Mutating a nanobody against Rpo7

The target is the DNA-directed RNA polymerase subunit Rpo7 from Sulfolobales: MFKLVRAKGIVRIPPEYFGQSVDEIAIKILRQEYQEKLIKDIGVVLGIVNAKASEEGFIIFGDGATYHEVEFDMLVYTPIIHEVIEGEVSQVDNYGVYVNMGPVDGLVHISQITDDNLKFDSNRGILIGEKSKKSIQKGDRVRAMIISASMSSGRLPRIALTMKQPYLGKIEWINQEIAKASK

The starting nanobody, numbered sequentially like the target, is: QVQLVESGGGLVQAGGSLRLSCAASRRDSNLYIMAWFRQAPGKEREFVAKILALDGKTTYGDSVKGRFTISRDKGKNTVYLQMDSLKPEDTAVYYCAADRFPDTDTDPDDYEYWGQGTQVTVSS

A model of the two together, with the target as the first chain:
Amino acid sequence: MFKLVRAKGIVRIPPEYFGQSVDEIAIKILRQEYQEKLIKDIGVVLGIVNAKASEEGFIIFGDGATYHEVEFDMLVYTPIIHEVIEGEVSQVDNYGVYVNMGPVDGLVHISQITDDNLKFDSNRGILIGEKSKKSIQKGDRVRAMIISASMSSGRLPRIALTMKQPYLGKIEWINQEIAKASK
Amino acid sequence: QVQLVESGGGLVQAGGSLRLSCAASRRDSNLYIMAWFRQAPGKEREFVAKILALDGKTTYGDSVKGRFTISRDKGKNTVYLQMDSLKPEDTAVYYCAADRFPDTDTDPDDYEYWGQGTQVTVSS
């Protein structure tokens, strides 16, 4: 889920940035601090927008920089349990597949892909069903559901997905099932 | 939602042996890795051993290599730590840990699931 989170903080603007808009410099500094980082209980910061710095800064004795209060908005992605996503397989290994969900990747464990036993073909980089002979590989479009998320500060979120429910899985497989049923 | 329960801790003389077990509450919990950590008073949590769920590959901390063996029951989400040739410096609370993600290694901060710990005391 994407959301806009309003935040308040203090930004140190060193002298090397003097002569530029305080708001523009504040955004740059905030992006360096927060962008692409996980904030516990909030989510992954995708961008900083609408920074408004105080016109009047303050100084700390012995520091040539100015300090400004800043109100700003963070564009955040928060994984929601049971949310259905569509994405592209970014990596295939013997334990499962990674799916690019857009803002982050999620993991589908090999037992959560299909009811069939899957074998990893390391030469081709694919998982193949023993009975069905259906395969999944990098670049495949999939639909999956979030079943858990781990949200530790300072690292990307760790999202577990499943494709073992009705209308989930590789989009190609779903379309084939729909075509068979419409016959 | 995975619960880990350790057992098998206790008091043992130096040179002795002890076997710890850890049971996960759900058989099909999609675990990638199970591991043992330990923490002595006033020290940070130390990696002891890990085992991968899919292929059973094991890795050991340098301080326990050759003396400890991690294993698992293939039919259950149960992992064991056989501790042989115990030394007083092995005295610690031993924690079972588990995770579902393949980027998990020996850093305790990577593990999502933790047991409550079991005390192991090795007397000289």
């Amino acid at each position: 889920m994407f959301k806009l989170v309003r935040a308040k903080g203090i930004v140190r603007i060193p002298p090397e940035y003097f002569g530029q808009s305080v708001d523009e410099i504040a955004i740059k500094i905030l992006r360096q601090e927060y962008q692409e980082k996980l904030i516990k209980d909030i989510g992954v910061v995708l961008g900083i927008v609408n920074a408004k710095a105080s016109e009047e800064g303050f100084i700390i004795f012995g520091d040539g920089a100015t300090y400004h209060e800043v109100e700003f908005d963070m564009l955040v992605y928060t994984p929601i349990i049971h949310e259905v996503i569509e994405g592209e397989v970014s990596q295939v290994d013997n334990y499962g597949v990674y799916v690019n969900m857009g803002p982050v990747d999620g993991l589908v464990h090999i037992s959560q892909i299909t009811d069939d036993n899957l074998k990893f073909d390391s030469n081709r980089g694919i998982l193949i069903g023993e009975k069905s002979k259906k395969s999944i590989q990098k670049g495949d479009r999939v639909r999956a559901m979030i079943i858990s998320a781990s949200m530790s500060s300072g690292r990307l979120p760790r999202i577990a997905l499943t494709m073992k429910q009705p209308y989930l899985g590789k989009i190609e497989w779903i379309n084939q099932e729909i075509a068979k049923a419409s016959k | 939602q995975v619960q880990l329960v350790e057992s098998g801790g206790g008091l043992v003389q130096a040179g002795g042996s002890l076997r710890l077990s850890c049971a996960a509450s759900r058989r099909d919990s999609n675990l990638y890795i199970m591991a043992w950590f330990r923490q002595a008073p006033g020290k940070e949590r130390e990696f002891v051993a890990k085992i991968l769920a899919l292929d059973g590959k094991t890795t050991y901390g340098d301080s326990v290599k050759g003396r400890f063996t991690i294993s698992r029951d293939k039919g259950k989400n149960t992992v064991y730590l056989q501790m042989d040739s115990l030394k007083p410096e092995d005295t610690a609370v031993y924690y079972c840990a588990a995770d579902r993600f393949p980027d998990t290694d020996t850093d305790p901060d990577d593990y999502e699931y933790w047991g409550q710990g079991t005390q192991v005391t090795v007397s000289s």

All structures and binding outcomes here are computed, not measured.

We begin with Asp99Ser + Arg100Asn in the nanobody's CDR3, where Asp99 forms a salt bridge with target Arg158 and Arg100 hydrogen-bonds to target Ser148. With these mutations, the starting design is predicted to be far outperformed as a binder. Ser99 only grazes Arg158, which pairs with binder Glu112 instead, while Asn100 keeps the Ser148 bond and packs against target Ala160. Removing a positive charge near Arg158 may help. This mutant becomes our baseline.

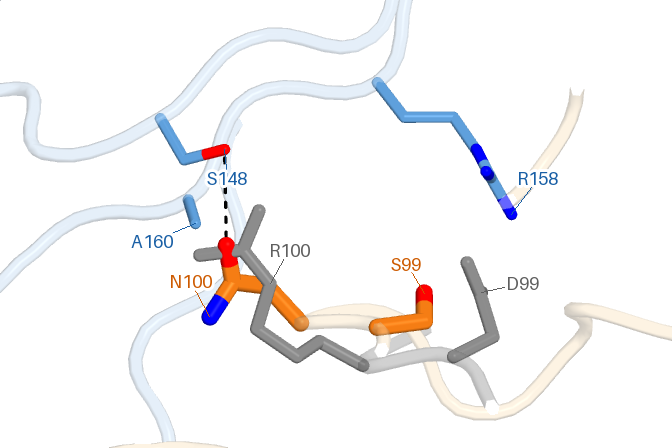
Asp99Ser + Arg100Asn near target Ser148, Arg158 and Ala160, with old side chains gray, new ones orange and target residues blue. Each close-up shows one of several predicted models, with close polar atoms joined by dashes; some don't hold up in repeat predictions, and the text doesn't count them.

Next is Tyr32Trp + Glu112Asp. Tyr32, in CDR1, hydrogen-bonds to the backbone of target Tyr95 and lies against Tyr95, Leu107 and His109; Glu112, in CDR3, pairs with Arg158. The mutant is expected to bind far less avidly than the baseline. No reliable pose emerges, so we can only suppose that tryptophan fits poorly or aspartate reaches too short. The baseline stands.

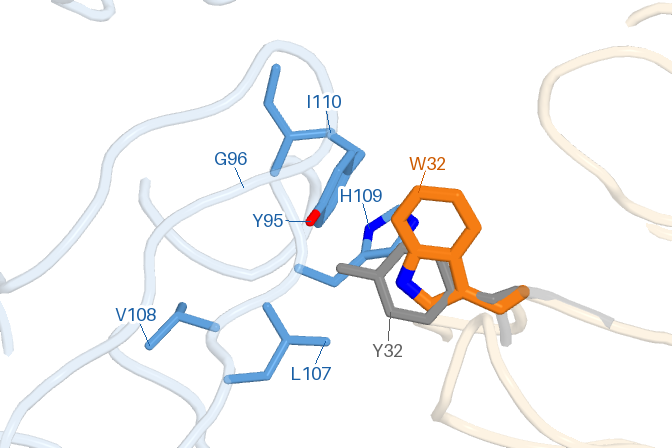
Tyr32Trp beside target Tyr95, Leu107 and His109.

Consider Asp28Tyr + Ser99Lys. Asp28, in CDR1, brushes target Ser111, Gln112 and Lys164, and Ser99 lightly touches Arg158. Put simply, the pair is predicted to make the binder stick much less tightly. Its placement is again uncertain. Both changes make the binder more positive near basic target residues, a plausible cost, and neither is kept.

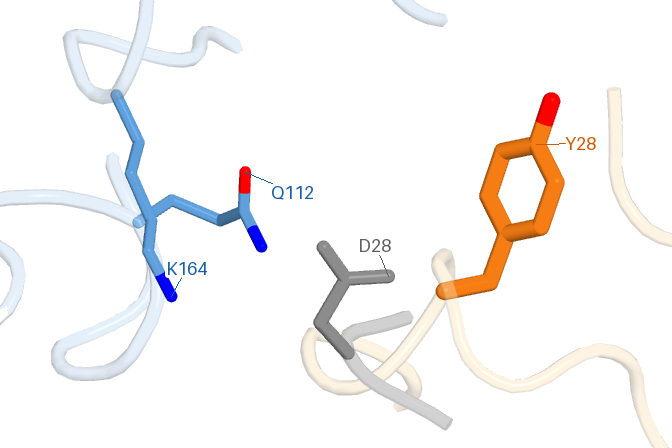
Asp28Tyr near target Gln112 and Lys164, with the mutant laid onto the baseline pose.

Asp28Met + Tyr32Leu alters the lightly engaged Asp28 and the ring resting on target Tyr95, Leu107 and His109. Assuming the binder acquires both, the modelled complex is less stable. Met28 finds no lasting contact. Leu32 still packs on Tyr95 and His109, but loses Leu107 and has no hydroxyl for the backbone bond, which may explain the decline. We keep the baseline.

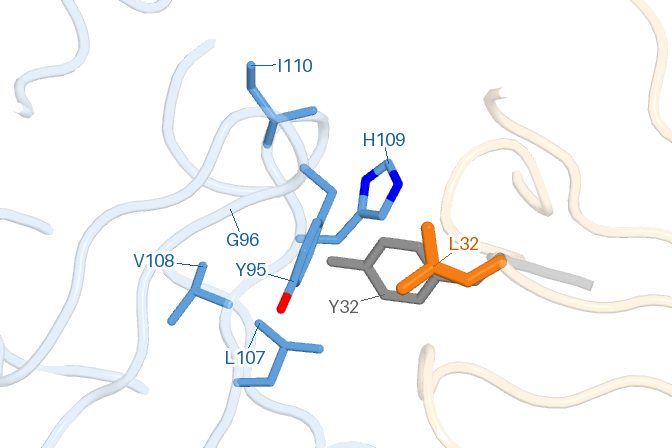
Tyr32Leu beside target Tyr95, Leu107 and His109.

Ser29Val + Leu31Lys changes CDR1 residues that just reach target Ser111 and His109, respectively. Per the model, binding moves sharply downward from the baseline. Val29 has no stable partner, while Lys31 makes a backbone hydrogen bond to His109 and packs on target Ile110. The pose shifts, pulling binder Tyr32 off Tyr95 and bringing binder Arg26 near target Lys164. Lost packing and charge repulsion probably outweigh the gains, and the pair is dropped.

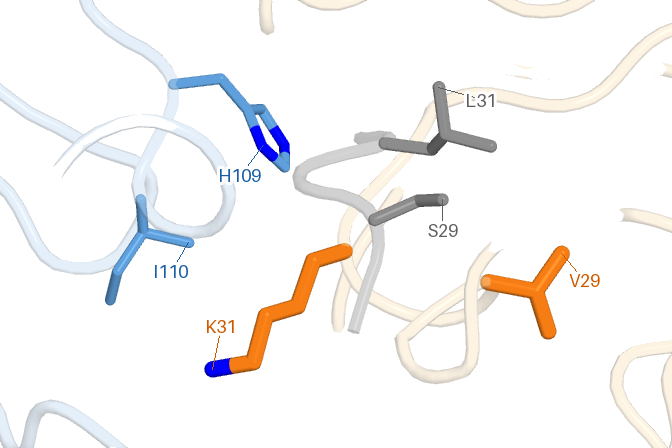
Ser29Val + Leu31Lys near target His109 and Ile110, with the baseline binder laid onto the new pose.

In Tyr32Arg + Asn100His, we replace the tyrosine bonded to target Tyr95 and the asparagine that meets Ser148 and Ala160. If this goes ahead, the baseline is predicted to remain much the better binder, so it stays. The mutant has no dependable pose. Arginine may suit the largely nonpolar Tyr32 site poorly, but histidine could also be responsible.

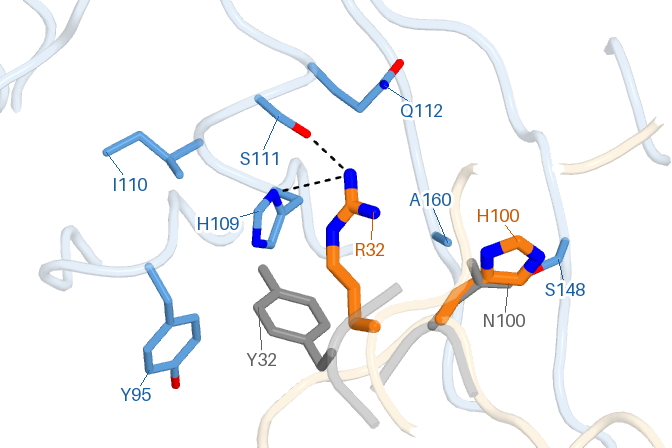
Tyr32Arg + Asn100His near target Tyr95, His109, Ser148 and Ala160.

Now take Ala53Leu + Asp109Glu. Ala53, in CDR2, has no regular target contact, and Asp109, in CDR3, makes a backbone hydrogen bond to target Ser152. This mutant should, by prediction, bind more avidly than the baseline. Leu53 still has no steady partner, and Glu109 only skims Ser150 and Ser152, so the contacts do not explain the gain. Both mutations enter the baseline.

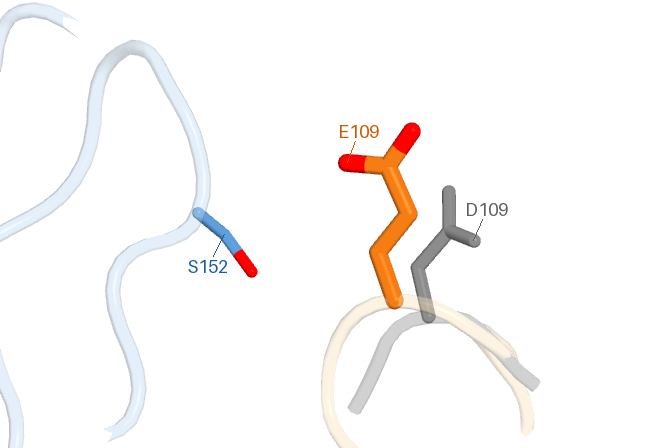
Asp109Glu beside target Ser152.

Ser99Asp + Asn100Val restores the original aspartate where serine grazes target Arg158, and removes the amide bonded to Ser148. In short, the computed effect is a much looser hold on the target. The Asp99 salt bridge returns, but Val100 only brushes Leu107, Ser148 and Ala160, and binder Tyr32 loses its backbone bond and its Leu107 contact. The salt bridge apparently cannot compensate for these losses. The baseline is unchanged.

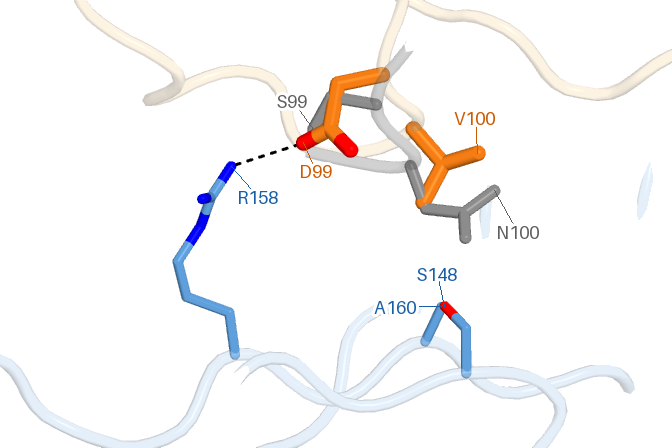
Ser99Asp + Asn100Val near target Ser148, Arg158 and Ala160.

Ser29Asn + Phe101Glu comes next. Ser29 lightly touches target His109 and Ser111, while Phe101, in CDR3, packs against Ser150, Arg158, Ile159 and Ala160. Should the binder acquire both, the complex is expected to be far less stable. No trustworthy pose results. Putting a carboxylate against the nonpolar Ile159 and Ala160 is a likely cost, even with Arg158 nearby. We discard the pair.

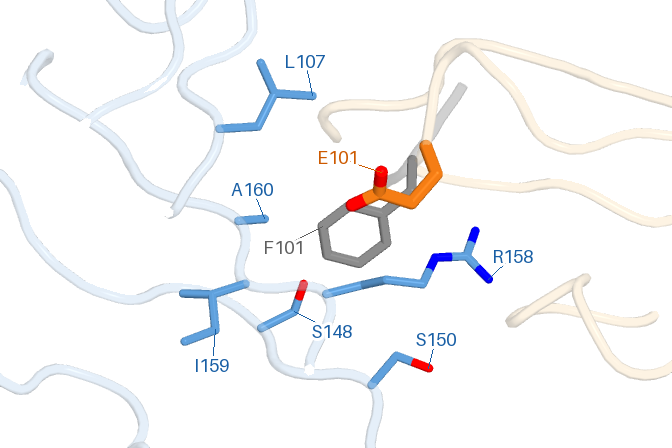
Phe101Glu among target Ser150, Arg158, Ile159 and Ala160.

With Asn30Ser + Thr104Ser, we shorten a CDR1 residue packed on target His109 and Gln112 and a CDR3 residue hydrogen-bonded to Arg158. According to the model, binding moves upward. Both serines preserve those contacts, and binder Leu31 gains a backbone hydrogen bond to His109, although binder Asp110 loses a bond to Ser152. Smaller side chains may let the loops settle closer. This is the new baseline.

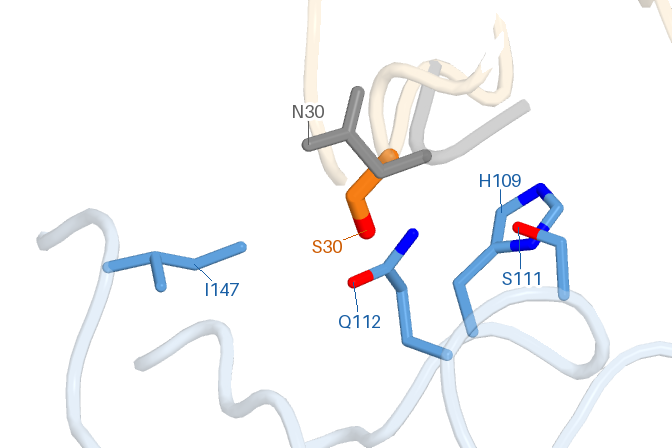
Asn30Ser near target His109, Ser111 and Gln112.

Phe101Trp + Tyr113His changes two CDR3 rings, one lying on target Ser150 and Arg158 through Ala160, the other grazing Ile147 and Ser148. If both go in, the baseline is predicted to be the better binder by a wide margin, and we retain it. Trp101 keeps Arg158 and Ile159 but trades Ser150 and Ala160 for Tyr98 and Leu107, while His113 only brushes Ser148. The larger ring may not seat where phenylalanine does.

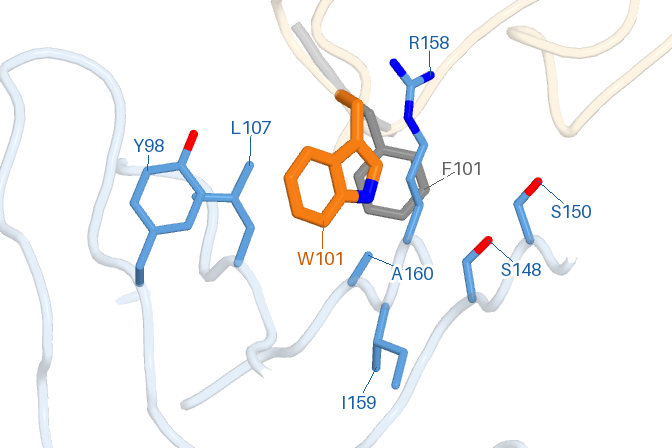
Phe101Trp among target Tyr98, Leu107, Arg158, Ile159 and Ala160.

Tyr32His + Glu112Tyr revisits the ring on target Tyr95, Leu107 and His109 and the carboxylate paired with Arg158. The mutant is expected to bind far less avidly. His32 retains Tyr95 and His109 packing but loses Leu107 and the backbone bond. Tyr112 rests on Ser148 and Ala149, leaving binder Asp110 to bridge to Arg158. The new packing seems a poor trade for the polar contacts lost, and the baseline holds.

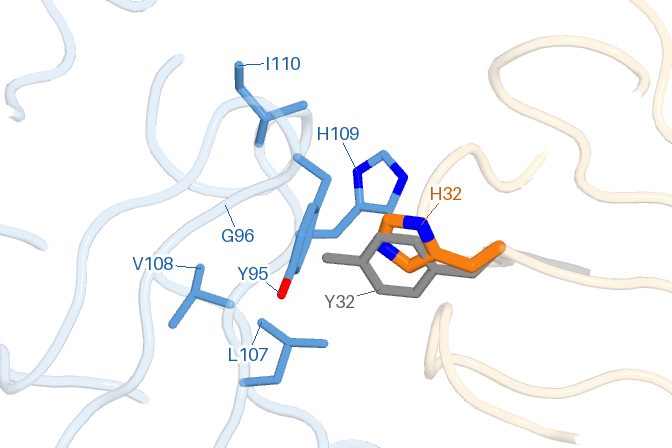
Tyr32His beside target Tyr95, Leu107 and His109.

We turn to Asp28Tyr + Tyr113Leu. Asp28 now makes a backbone hydrogen bond to target Gln112, and Tyr113 grazes Ile147 and Ser148. Simply put, the pair makes the modelled binder stick less tightly. Tyr28 gives up the Gln112 bond and merely brushes Ile147 and Ser148, while Leu113 has no persistent contact. A new backbone bond from binder Ser29 to target Ser111 appears insufficient. Neither mutation is kept.

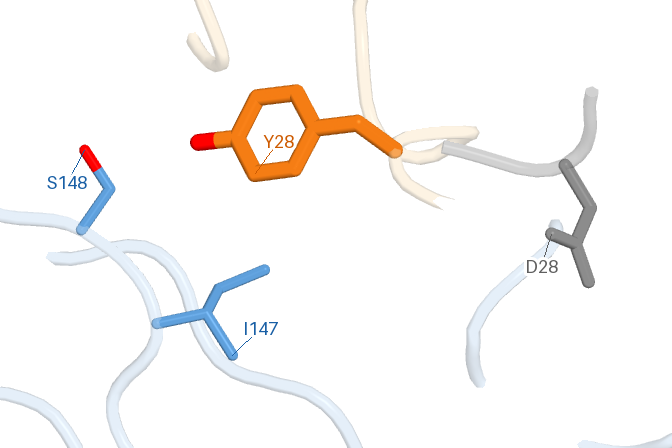
Asp28Tyr near target Ile147 and Ser148, with the baseline binder laid onto the new pose.

Asp28Thr + Glu112Asp alters the binder residues bonded to target Gln112 and Arg158, respectively. Assuming both are made, the predicted complex is less stable. Thr28 has no steady contact, though binder Ser29 picks up bonds to target Ser111 and Gln112. Asp112 only skims Ser150 and Arg158, suggesting that one methylene fewer leaves it too short for the salt bridge. The baseline remains.

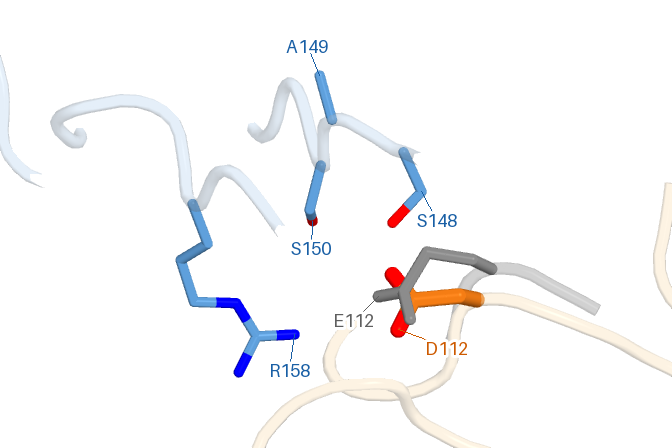
Glu112Asp near target Ser150 and Arg158.

Leu31Phe + Ser104His replaces a leucine whose backbone bonds to target His109 and a serine that bonds to Arg158. Per the model, binding moves steeply downward. Phe31 scarcely reaches His109, and His104 has no consistent partner. The bulkier rings may displace both loops, costing two hydrogen bonds that a new salt bridge from binder Asp107 to target Arg155 does not repay. The pair is set aside.

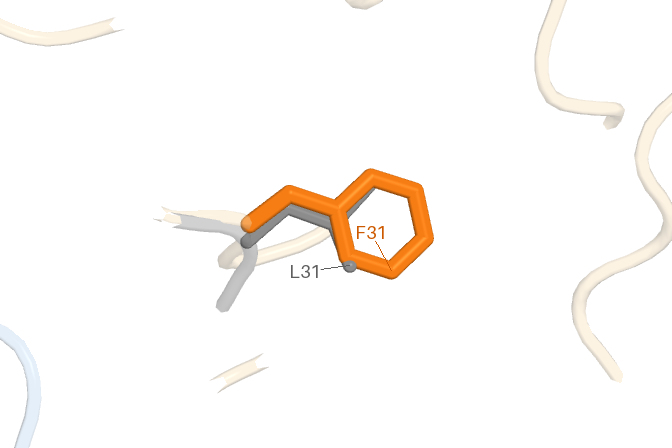
Leu31Phe, with no target residue close enough to be drawn.

The best design overall carries Asn30Ser + Ala53Leu + Asp99Ser + Arg100Asn + Thr104Ser + Asp109Glu. It has a confidently modelled interface and is predicted to bind far better than the start. Its sequence is: QVQLVESGGGLVQAGGSLRLSCAASRRDSSLYIMAWFRQAPGKEREFVAKILLLDGKTTYGDSVKGRFTISRDKGKNTVYLQMDSLKPEDTAVYYCAASNFPDSDTDPEDYEYWGQGTQVTVSS

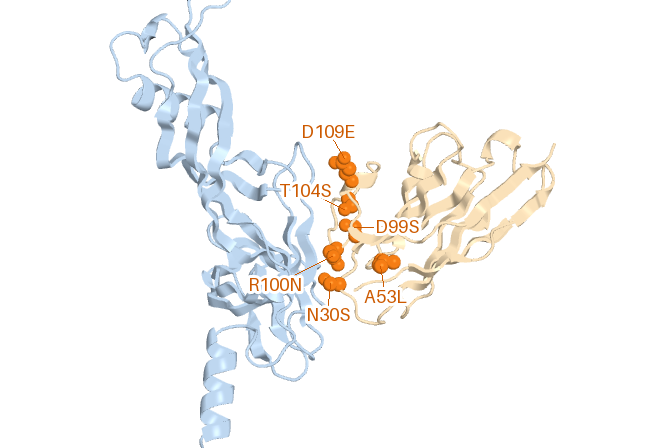
The whole final complex, with the target pale blue, the binder pale orange and side chains that differ from the start as orange spheres.

What does Rpo7 want from a binder? Every mutant changes two residues, so preferences at single positions are inferences. The predictions favor two aromatic anchors: Tyr32, which packs on target Tyr95, Leu107 and His109 and bonds to the Tyr95 backbone, and Phe101, which lies on target Ser150 and Arg158 through Ala160. Binder Leu54 and Pro102 add nonpolar packing around Tyr95.

They also favor acidic partners for the target's arginines, with Asp103 and the longer Glu112 at Arg158, and Asp110 at Arg155. Compact polar side chains suit binder positions 30, 99, 100 and 104, with Asn100 bonding to target Ser148 and Ser104 to Arg158. Backbone bonds from binder Asp28, Leu31 and Glu109 to target Gln112, His109 and Ser152 complete the edges.

The predictions argue against replacing either aromatic anchor, shortening Glu112, putting bulky rings at positions 31 and 104, or adding positive charge near target Arg158 and Lys164.